# Designing a minibinder for an I36 peptidase inhibitor

The binder covers a patch of strands and neighbouring loops on a family I36 peptidase inhibitor from Actinomycetes, where small polar side chains lie beside aromatic and charged ones. All structures and binding outcomes here come from computation, not measurement.

The target, possibly one domain of the full protein: MSVMRKTLVMAAALAGVLVTAHPSSAAPAPVPARELAGSFHAYASTGFSGLDRWFSGNTGECKYVGDNWNDRIRSARTESATRVELWDNWNCTGGAIVIDRTGYGSIGAWVSAYRVAN

The 88-residue starting minibinder: QEYPKYDFDSDEDYVKFFEQFEPMRDEFSPILEKLLEAEDIDEKAFHATKLYDIIEKYHAKGKISDEEGLKASLGLNQLMAYELALLQ

The binder makes contact mainly through its third and fourth helices. Each candidate adds substitutions to the working design, the best binder so far, and is compared with it.

## 1. D42F/L74F/L84E

Binder D42, in helix 3, hydrogen-bonds to target S39, S80 and T82. In helix 4, L74 grazes target L51, and L84 rests against target W54 and E79. Does D42F/L74F/L84E improve predicted recognition?

No, it worsens sharply, and no reliable pose emerges. Phenylalanine cannot accept the aspartate's hydrogen bonds, and E84 may be repelled by target E79.

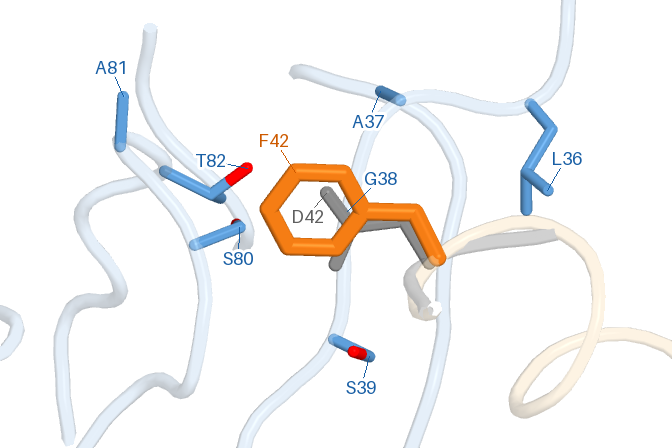
D42F overlaid on the earlier pose near target S39, S80 and T82, with the old side chain gray, the new one orange and target residues blue. Only one of the repeated predictions is pictured each time, with dashes for its possible hydrogen bonds; a bond that most other predictions lack is treated as absent in the text.

## 2. H47Y/N77S/Y82F

Binder N77, in helix 4, lies against target D52 and hydrogen-bonds to its backbone. H47 and Y82 make no lasting contact. Is H47Y/N77S/Y82F a better, worse or equivalent binder?

Better, by prediction, and it becomes the working design. S77 keeps both interactions, while Y47 and F82 stay off the target. The pose shifts, and binder T49 loses a hydrogen bond to target S56, though it is then modelled bonding to that residue's backbone. The smaller serine may let the helix settle closer, but the contacts do not explain the gain.

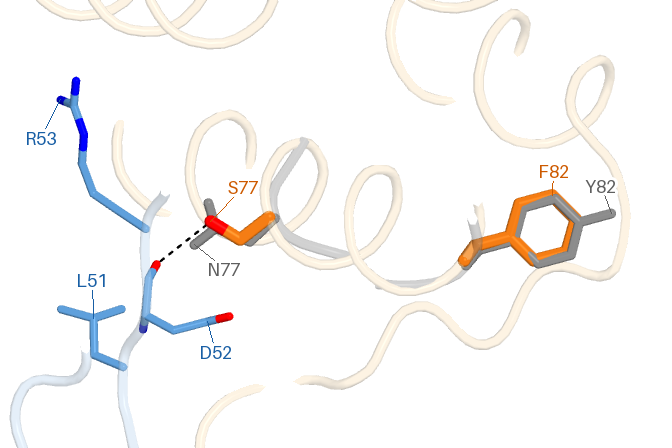
N77S and Y82F, with target L51, D52 and R53.

## 3. P4K/G75A/L86K

Binder P4, in a loop, and G75 and L86, in helix 4, have no stable hold on the target. Is P4K/G75A/L86K worse at binding than the working design?

No, it is predicted to be equivalent, and is not kept. The pose shifts, but the new residues also stay out of contact, which probably explains the tolerance.

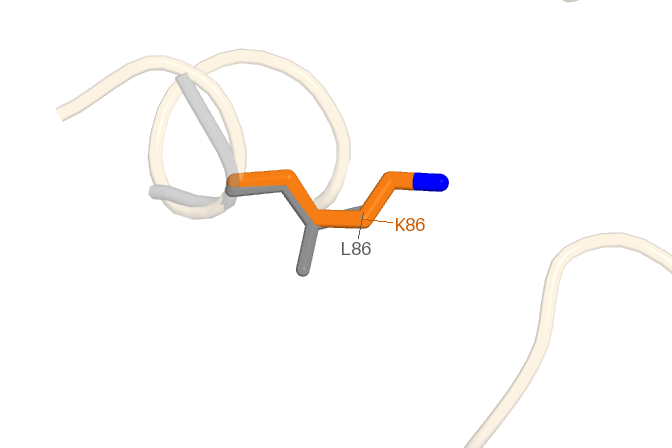
L86K, with no target residue near enough to draw.

## 4. A45M/T49F/Y52H

In helix 3, binder A45 brushes target S39, W54 and S56, and T49 bonds to the backbone of target S56. Binder Y52 lies against target R53 and W54, hydrogen-bonding to the latter's backbone. Does A45M/T49F/Y52H improve recognition?

No, predicted recognition is far worse. The binder docks differently, with M45 and F49 against target L51, N68 and W69, and H52 against target A44 and L51. Added bulk and lost hydrogen bonds probably undo the original fit.

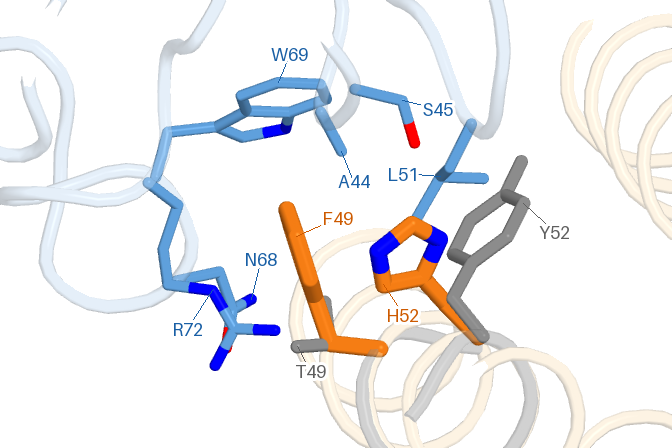
T49F and Y52H near target A44, L51, N68 and W69, with the old binder overlaid on the new pose.

## 5. Y52W/L74Y/S77V

Binder Y52 meets target R53 and W54, L74 now leans on target L51, and S77 bonds to the backbone of target D52. Is Y52W/L74Y/S77V better, worse or equivalent?

Much worse in the prediction, with no dependable pose. Valine lacks serine's hydroxyl, and the larger rings may crowd the interface.

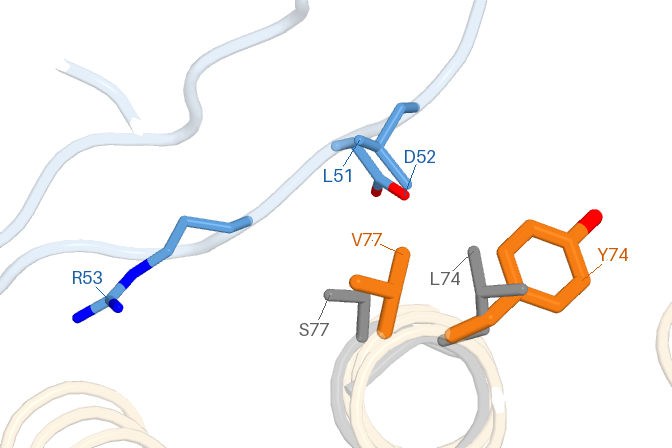
S77V and L74Y overlaid on the earlier pose near target L51, D52 and R53.

## 6. Y3Q/L70M/M80I

Binder Y3, in a loop, rests on target L51, which L70 only skims. Binder M80, in helix 4, presses against target W54. Is Y3Q/L70M/M80I a worse binder?

Yes, it is predicted to be far worse. Q3 loses target L51 and M70 still only skims it. In the shifted pose, I80 and binder A45 both touch target W54. Losing the tyrosine ring may matter, or branched isoleucine may fit less well than flexible methionine.

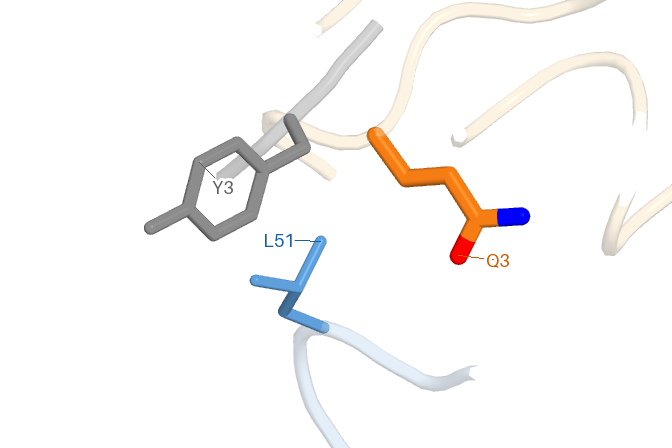
Y3Q beside target L51.

## 7. F46N/E56L/M80V

Binder F46 grazes target A37 and S56, E56 in helix 3 forms a salt bridge with target R53, and M80 meets target W54. Does F46N/E56L/M80V improve predicted recognition?

No, it falls steeply, and the pose is uncertain. Leucine cannot pair with arginine's charge, and valine may be too short for the tryptophan contact.

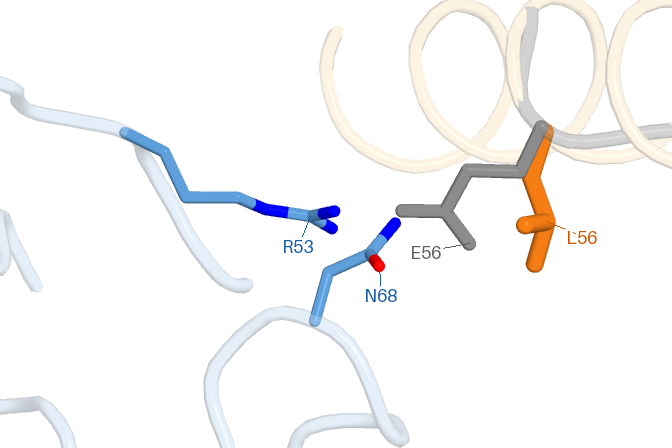
E56L overlaid on the earlier pose near target R53 and N68.

## 8. E43R/L70Y/L84A

Binder E43 and L70 lightly touch target R34 and L51 respectively, while L84 lies against target W54 and E79. Is E43R/L70Y/L84A better, worse or equivalent?

Worse, as modelled. R43 loses contact, Y70 remains marginal, and A84 keeps target W54 but no longer reaches E79. Binder T49 regains its earlier bond to target S56 as the pose shifts. Reduced packing at 84, or repulsion between R43 and target R34, could explain the decline.

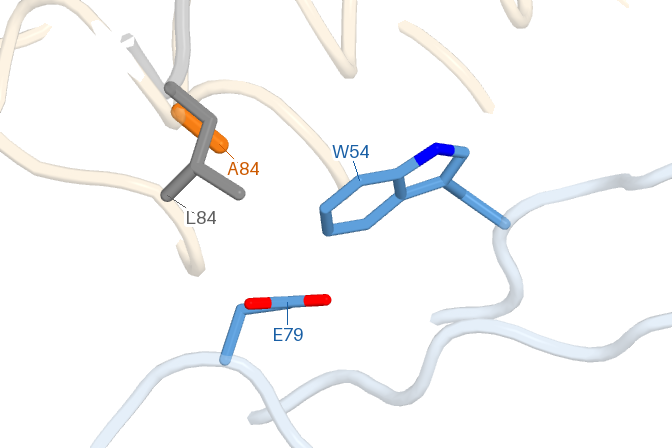
L84A with target W54 and E79.

## 9. D42L/F46S/M80V

Binder D42 bonds to target S39, S80 and T82, F46 brushes target A37 and S56, and M80 sits on target W54. Is D42L/F46S/M80V worse than the working design?

Yes, far worse by prediction, with no convincing pose. Leucine offers the target's hydroxyls no partner, and the shorter residue at 80 may add to the cost.

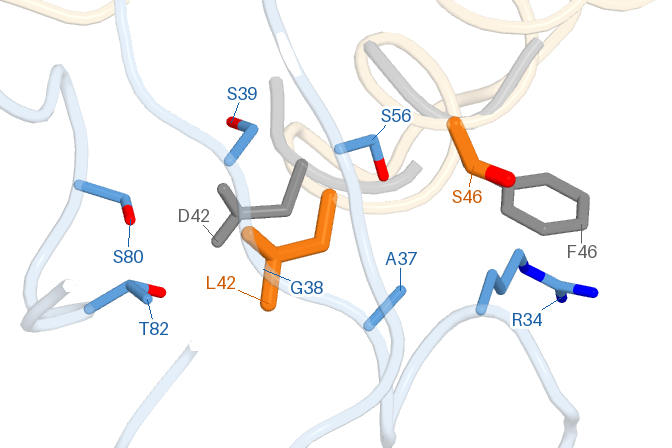
D42L and F46S overlaid on the earlier pose near target S39, S56, S80 and T82.

## 10. Y3P/I41M/E56N

Binder Y3 covers target L51, I41 in helix 3 contacts target W54 and E79, and E56 pairs with target R53. Does Y3P/I41M/E56N improve recognition?

No, predicted recognition drops greatly, and the binder cannot be placed reliably. Asparagine is polar but uncharged, so the salt bridge cannot form; the altered packing residues may also contribute.

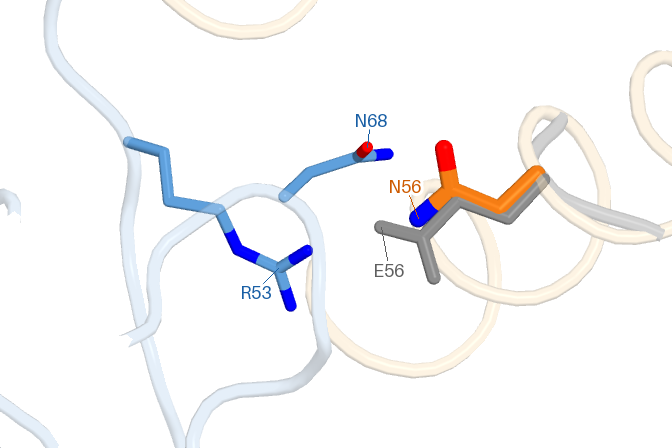
E56N overlaid on the earlier pose near target R53 and N68.

## 11. A45F/F46W/L74K

Binder A45 and F46 make only glancing contacts around target S56, and L74 rests on target L51. Is A45F/F46W/L74K better, worse or equivalent?

It is predicted to be much worse. In a different pose, F45 meets target S39 and W54, W46 meets target G57, and K74 keeps target L51 while forming a salt bridge with target D52. The large rings may force the binder out of position, at a cost these contacts do not repay.

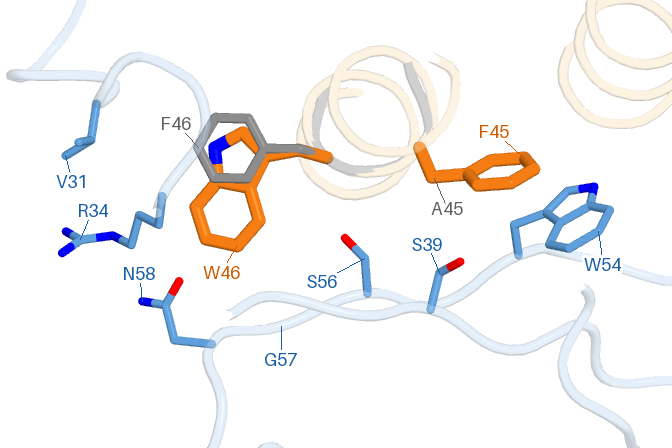
F46W and A45F near target S39, W54 and G57, with the old binder overlaid on the new pose.

## 12. D42H/E43D/S77K

Binder D42 bonds to target S39, S80 and T82, E43 skims target R34, and S77 bonds to the backbone of target D52. Is D42H/E43D/S77K a worse binder?

Yes, by a wide predicted margin, and no trustworthy pose appears. Histidine probably cannot reproduce the carboxylate's bonding, and lysine may be too long at 77 despite the nearby acid.

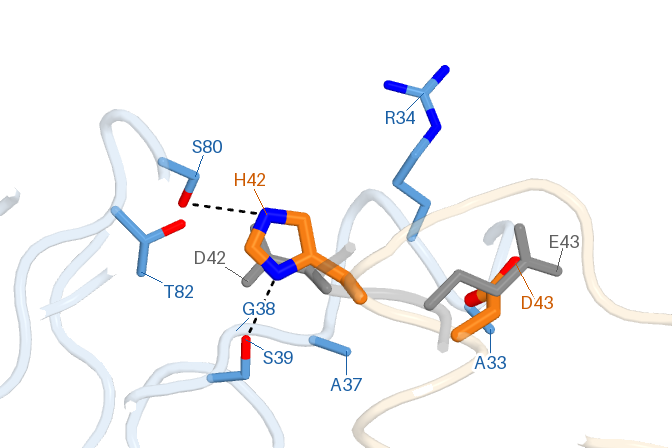
D42H and E43D near target R34, S39, S80 and T82.

## 13. S73H/E83K/A85K

Binder S73, E83 and A85, all in helix 4, make no persistent contact. Does S73H/E83K/A85K improve predicted recognition?

Yes, it improves, and this becomes the working design. H73 nestles against target L51, R53 and W69 and hydrogen-bonds to the backbone of target D52. The pose shifts, bringing binder A45 onto target W54, while neither lysine engages. Histidine's polar ring, able both to pack and to bond, is the likeliest cause, though it is not tested alone.

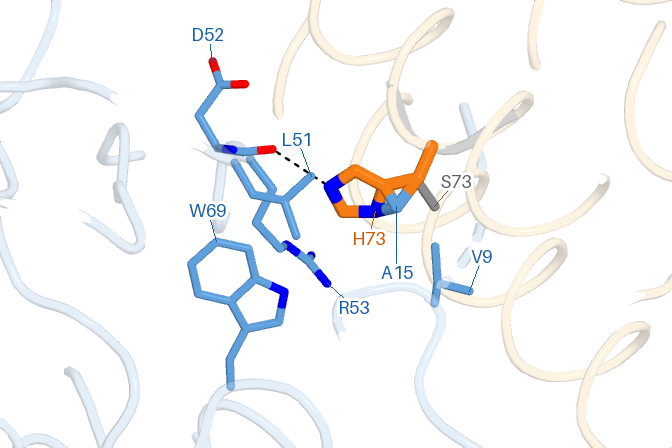
S73H near target L51, D52, R53 and W69, with the old binder overlaid on the new pose.

## 14. I41Q/E56P/L84F

Binder I41 and L84 now both rest on target E79, and E56 pairs with target R53. Is I41Q/E56P/L84F better, worse or equivalent?

Far worse in the model, with no settled pose. Proline removes the charge and may kink helix 3, while the other substitutions could disturb packing around target E79.

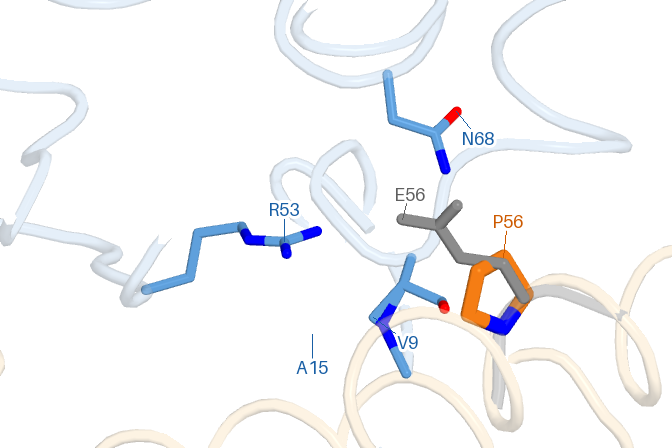
E56P overlaid on the earlier pose near target R53 and N68.

## 15. F46T/H59G/S77N

Binder F46 grazes target S56, H59 brushes target K6, T7 and L8, and S77 bonds to the backbone of target D52. Is F46T/H59G/S77N worse at binding?

Yes, it is predicted to be much worse, with an unreliable pose. Asparagine makes this bond in the starting design, but may fit less well now that H73 shares the site. Glycine could also weaken helix 3.

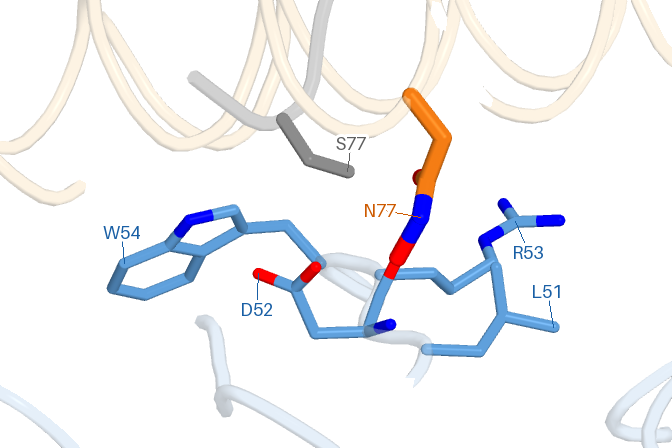
S77N near target L51, D52, R53 and W54.

## 16. I55L/H73E/M80V

Binder I55 has no lasting contact, H73 engages target L51, D52, R53 and W69, and M80 meets target W54. Does I55L/H73E/M80V improve recognition?

No, predicted recognition worsens greatly, and no clear pose results. Glutamate removes the ring and brings negative charge near target D52, but valine at 80 is also suspect.

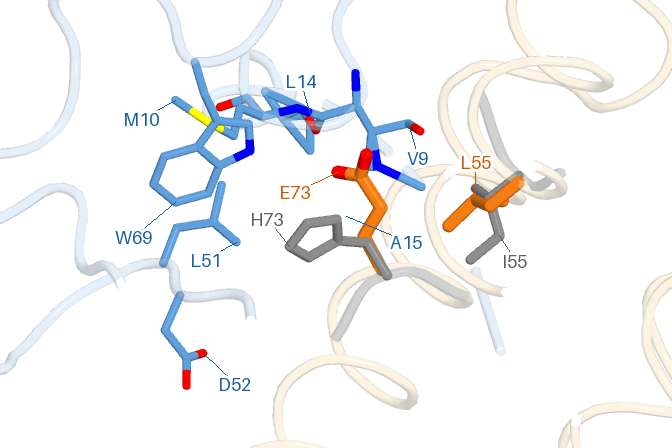
H73E and I55L overlaid on the earlier pose near target L51, D52 and W69.

## 17. F46E/K61E/L70D

Binder F46 and L70 only skim target S56 and L51 respectively, and K61 makes no stable contact. Is F46E/K61E/L70D better, worse or equivalent?

About equivalent by prediction, so it is not kept. E46 remains marginal and E61 stays clear. D70 hydrogen-bonds to target S2 and the backbone of target V3, but binder H73 loses target L51, so gain and loss may cancel. Position 46 does not appear to need a ring.

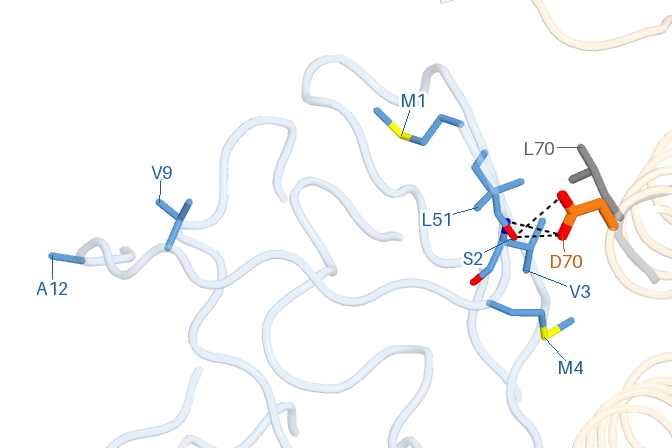
L70D near target S2, V3 and L51.

## 18. A60K/L70D/H73Y

Binder A60 has no regular contact, L70 brushes target L51, and H73 sits among target L51, D52, R53 and W69. Is A60K/L70D/H73Y a worse binder?

Yes, far worse as computed, with no credible pose. Since L70D is tolerated in candidate 17, suspicion falls on A60K or, more plausibly, H73Y. Tyrosine is longer than histidine and lacks its ring nitrogens.

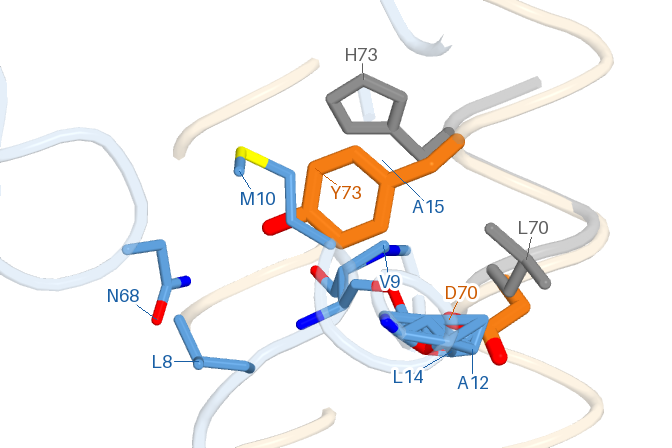
H73Y and L70D overlaid on the earlier pose near target V9, A12, A15 and N68.

## 19. D42N/T49V/I55V

Binder D42 bonds to target S39, S80 and T82, T49 bonds to the backbone of target S56, and I55 stays off the target. Does D42N/T49V/I55V improve predicted recognition?

No, it worsens sharply. In the shifted pose, N42 loses contact, V49 rests on target G57, V55 stays clear, and binder H73 loses target W69. The shapes at 42 and 49 hardly change, suggesting that the charge, the hydroxyl or both matter.

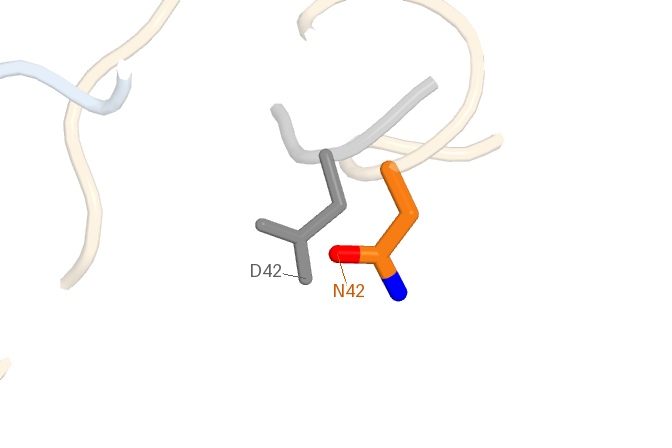
D42N with the old binder overlaid on the new pose, and no target residue near enough to draw.

## What does this target want from a binder?

The best design is candidate 13, carrying H47Y/S73H/N77S/Y82F/E83K/A85K. It is predicted to bind far better than the starting design, with a confidently modelled interface.

Its sequence: QEYPKYDFDSDEDYVKFFEQFEPMRDEFSPILEKLLEAEDIDEKAFYATKLYDIIEKYHAKGKISDEEGLKAHLGLSQLMAFKLKLLQ

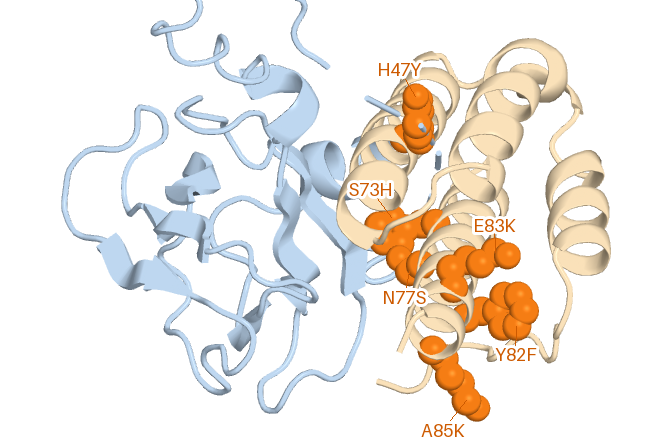
The final complex, with the target pale blue, the binder pale orange and side chains that differ from the start as orange spheres.

Because substitutions come in groups, each position's role is an inference. The predictions favor polar anchors on the binder: aspartate at 42 for target S39, S80 and T82, threonine at 49 for the backbone of target S56, and glutamate at 56 for target R53. Histidine at 73 and serine at 77 both bond to the backbone of target D52, and the histidine also packs against target L51, R53 and W69.

Around these anchors, the predictions favor well-fitted packing: binder Y3 and L74 near target L51, Y52 against target R53 and W54, small A45 and flexible M80 on target W54, and I41 and L84 against target E79. Binder positions 4, 46, 61, 70, 75 and 86 tolerate at least some change.

They disfavor replacing the anchors, even with lookalikes, adding bulk at 45 or 49, and putting valine or isoleucine at 80. New contacts bring no predicted benefit when the binder must leave its pose to make them.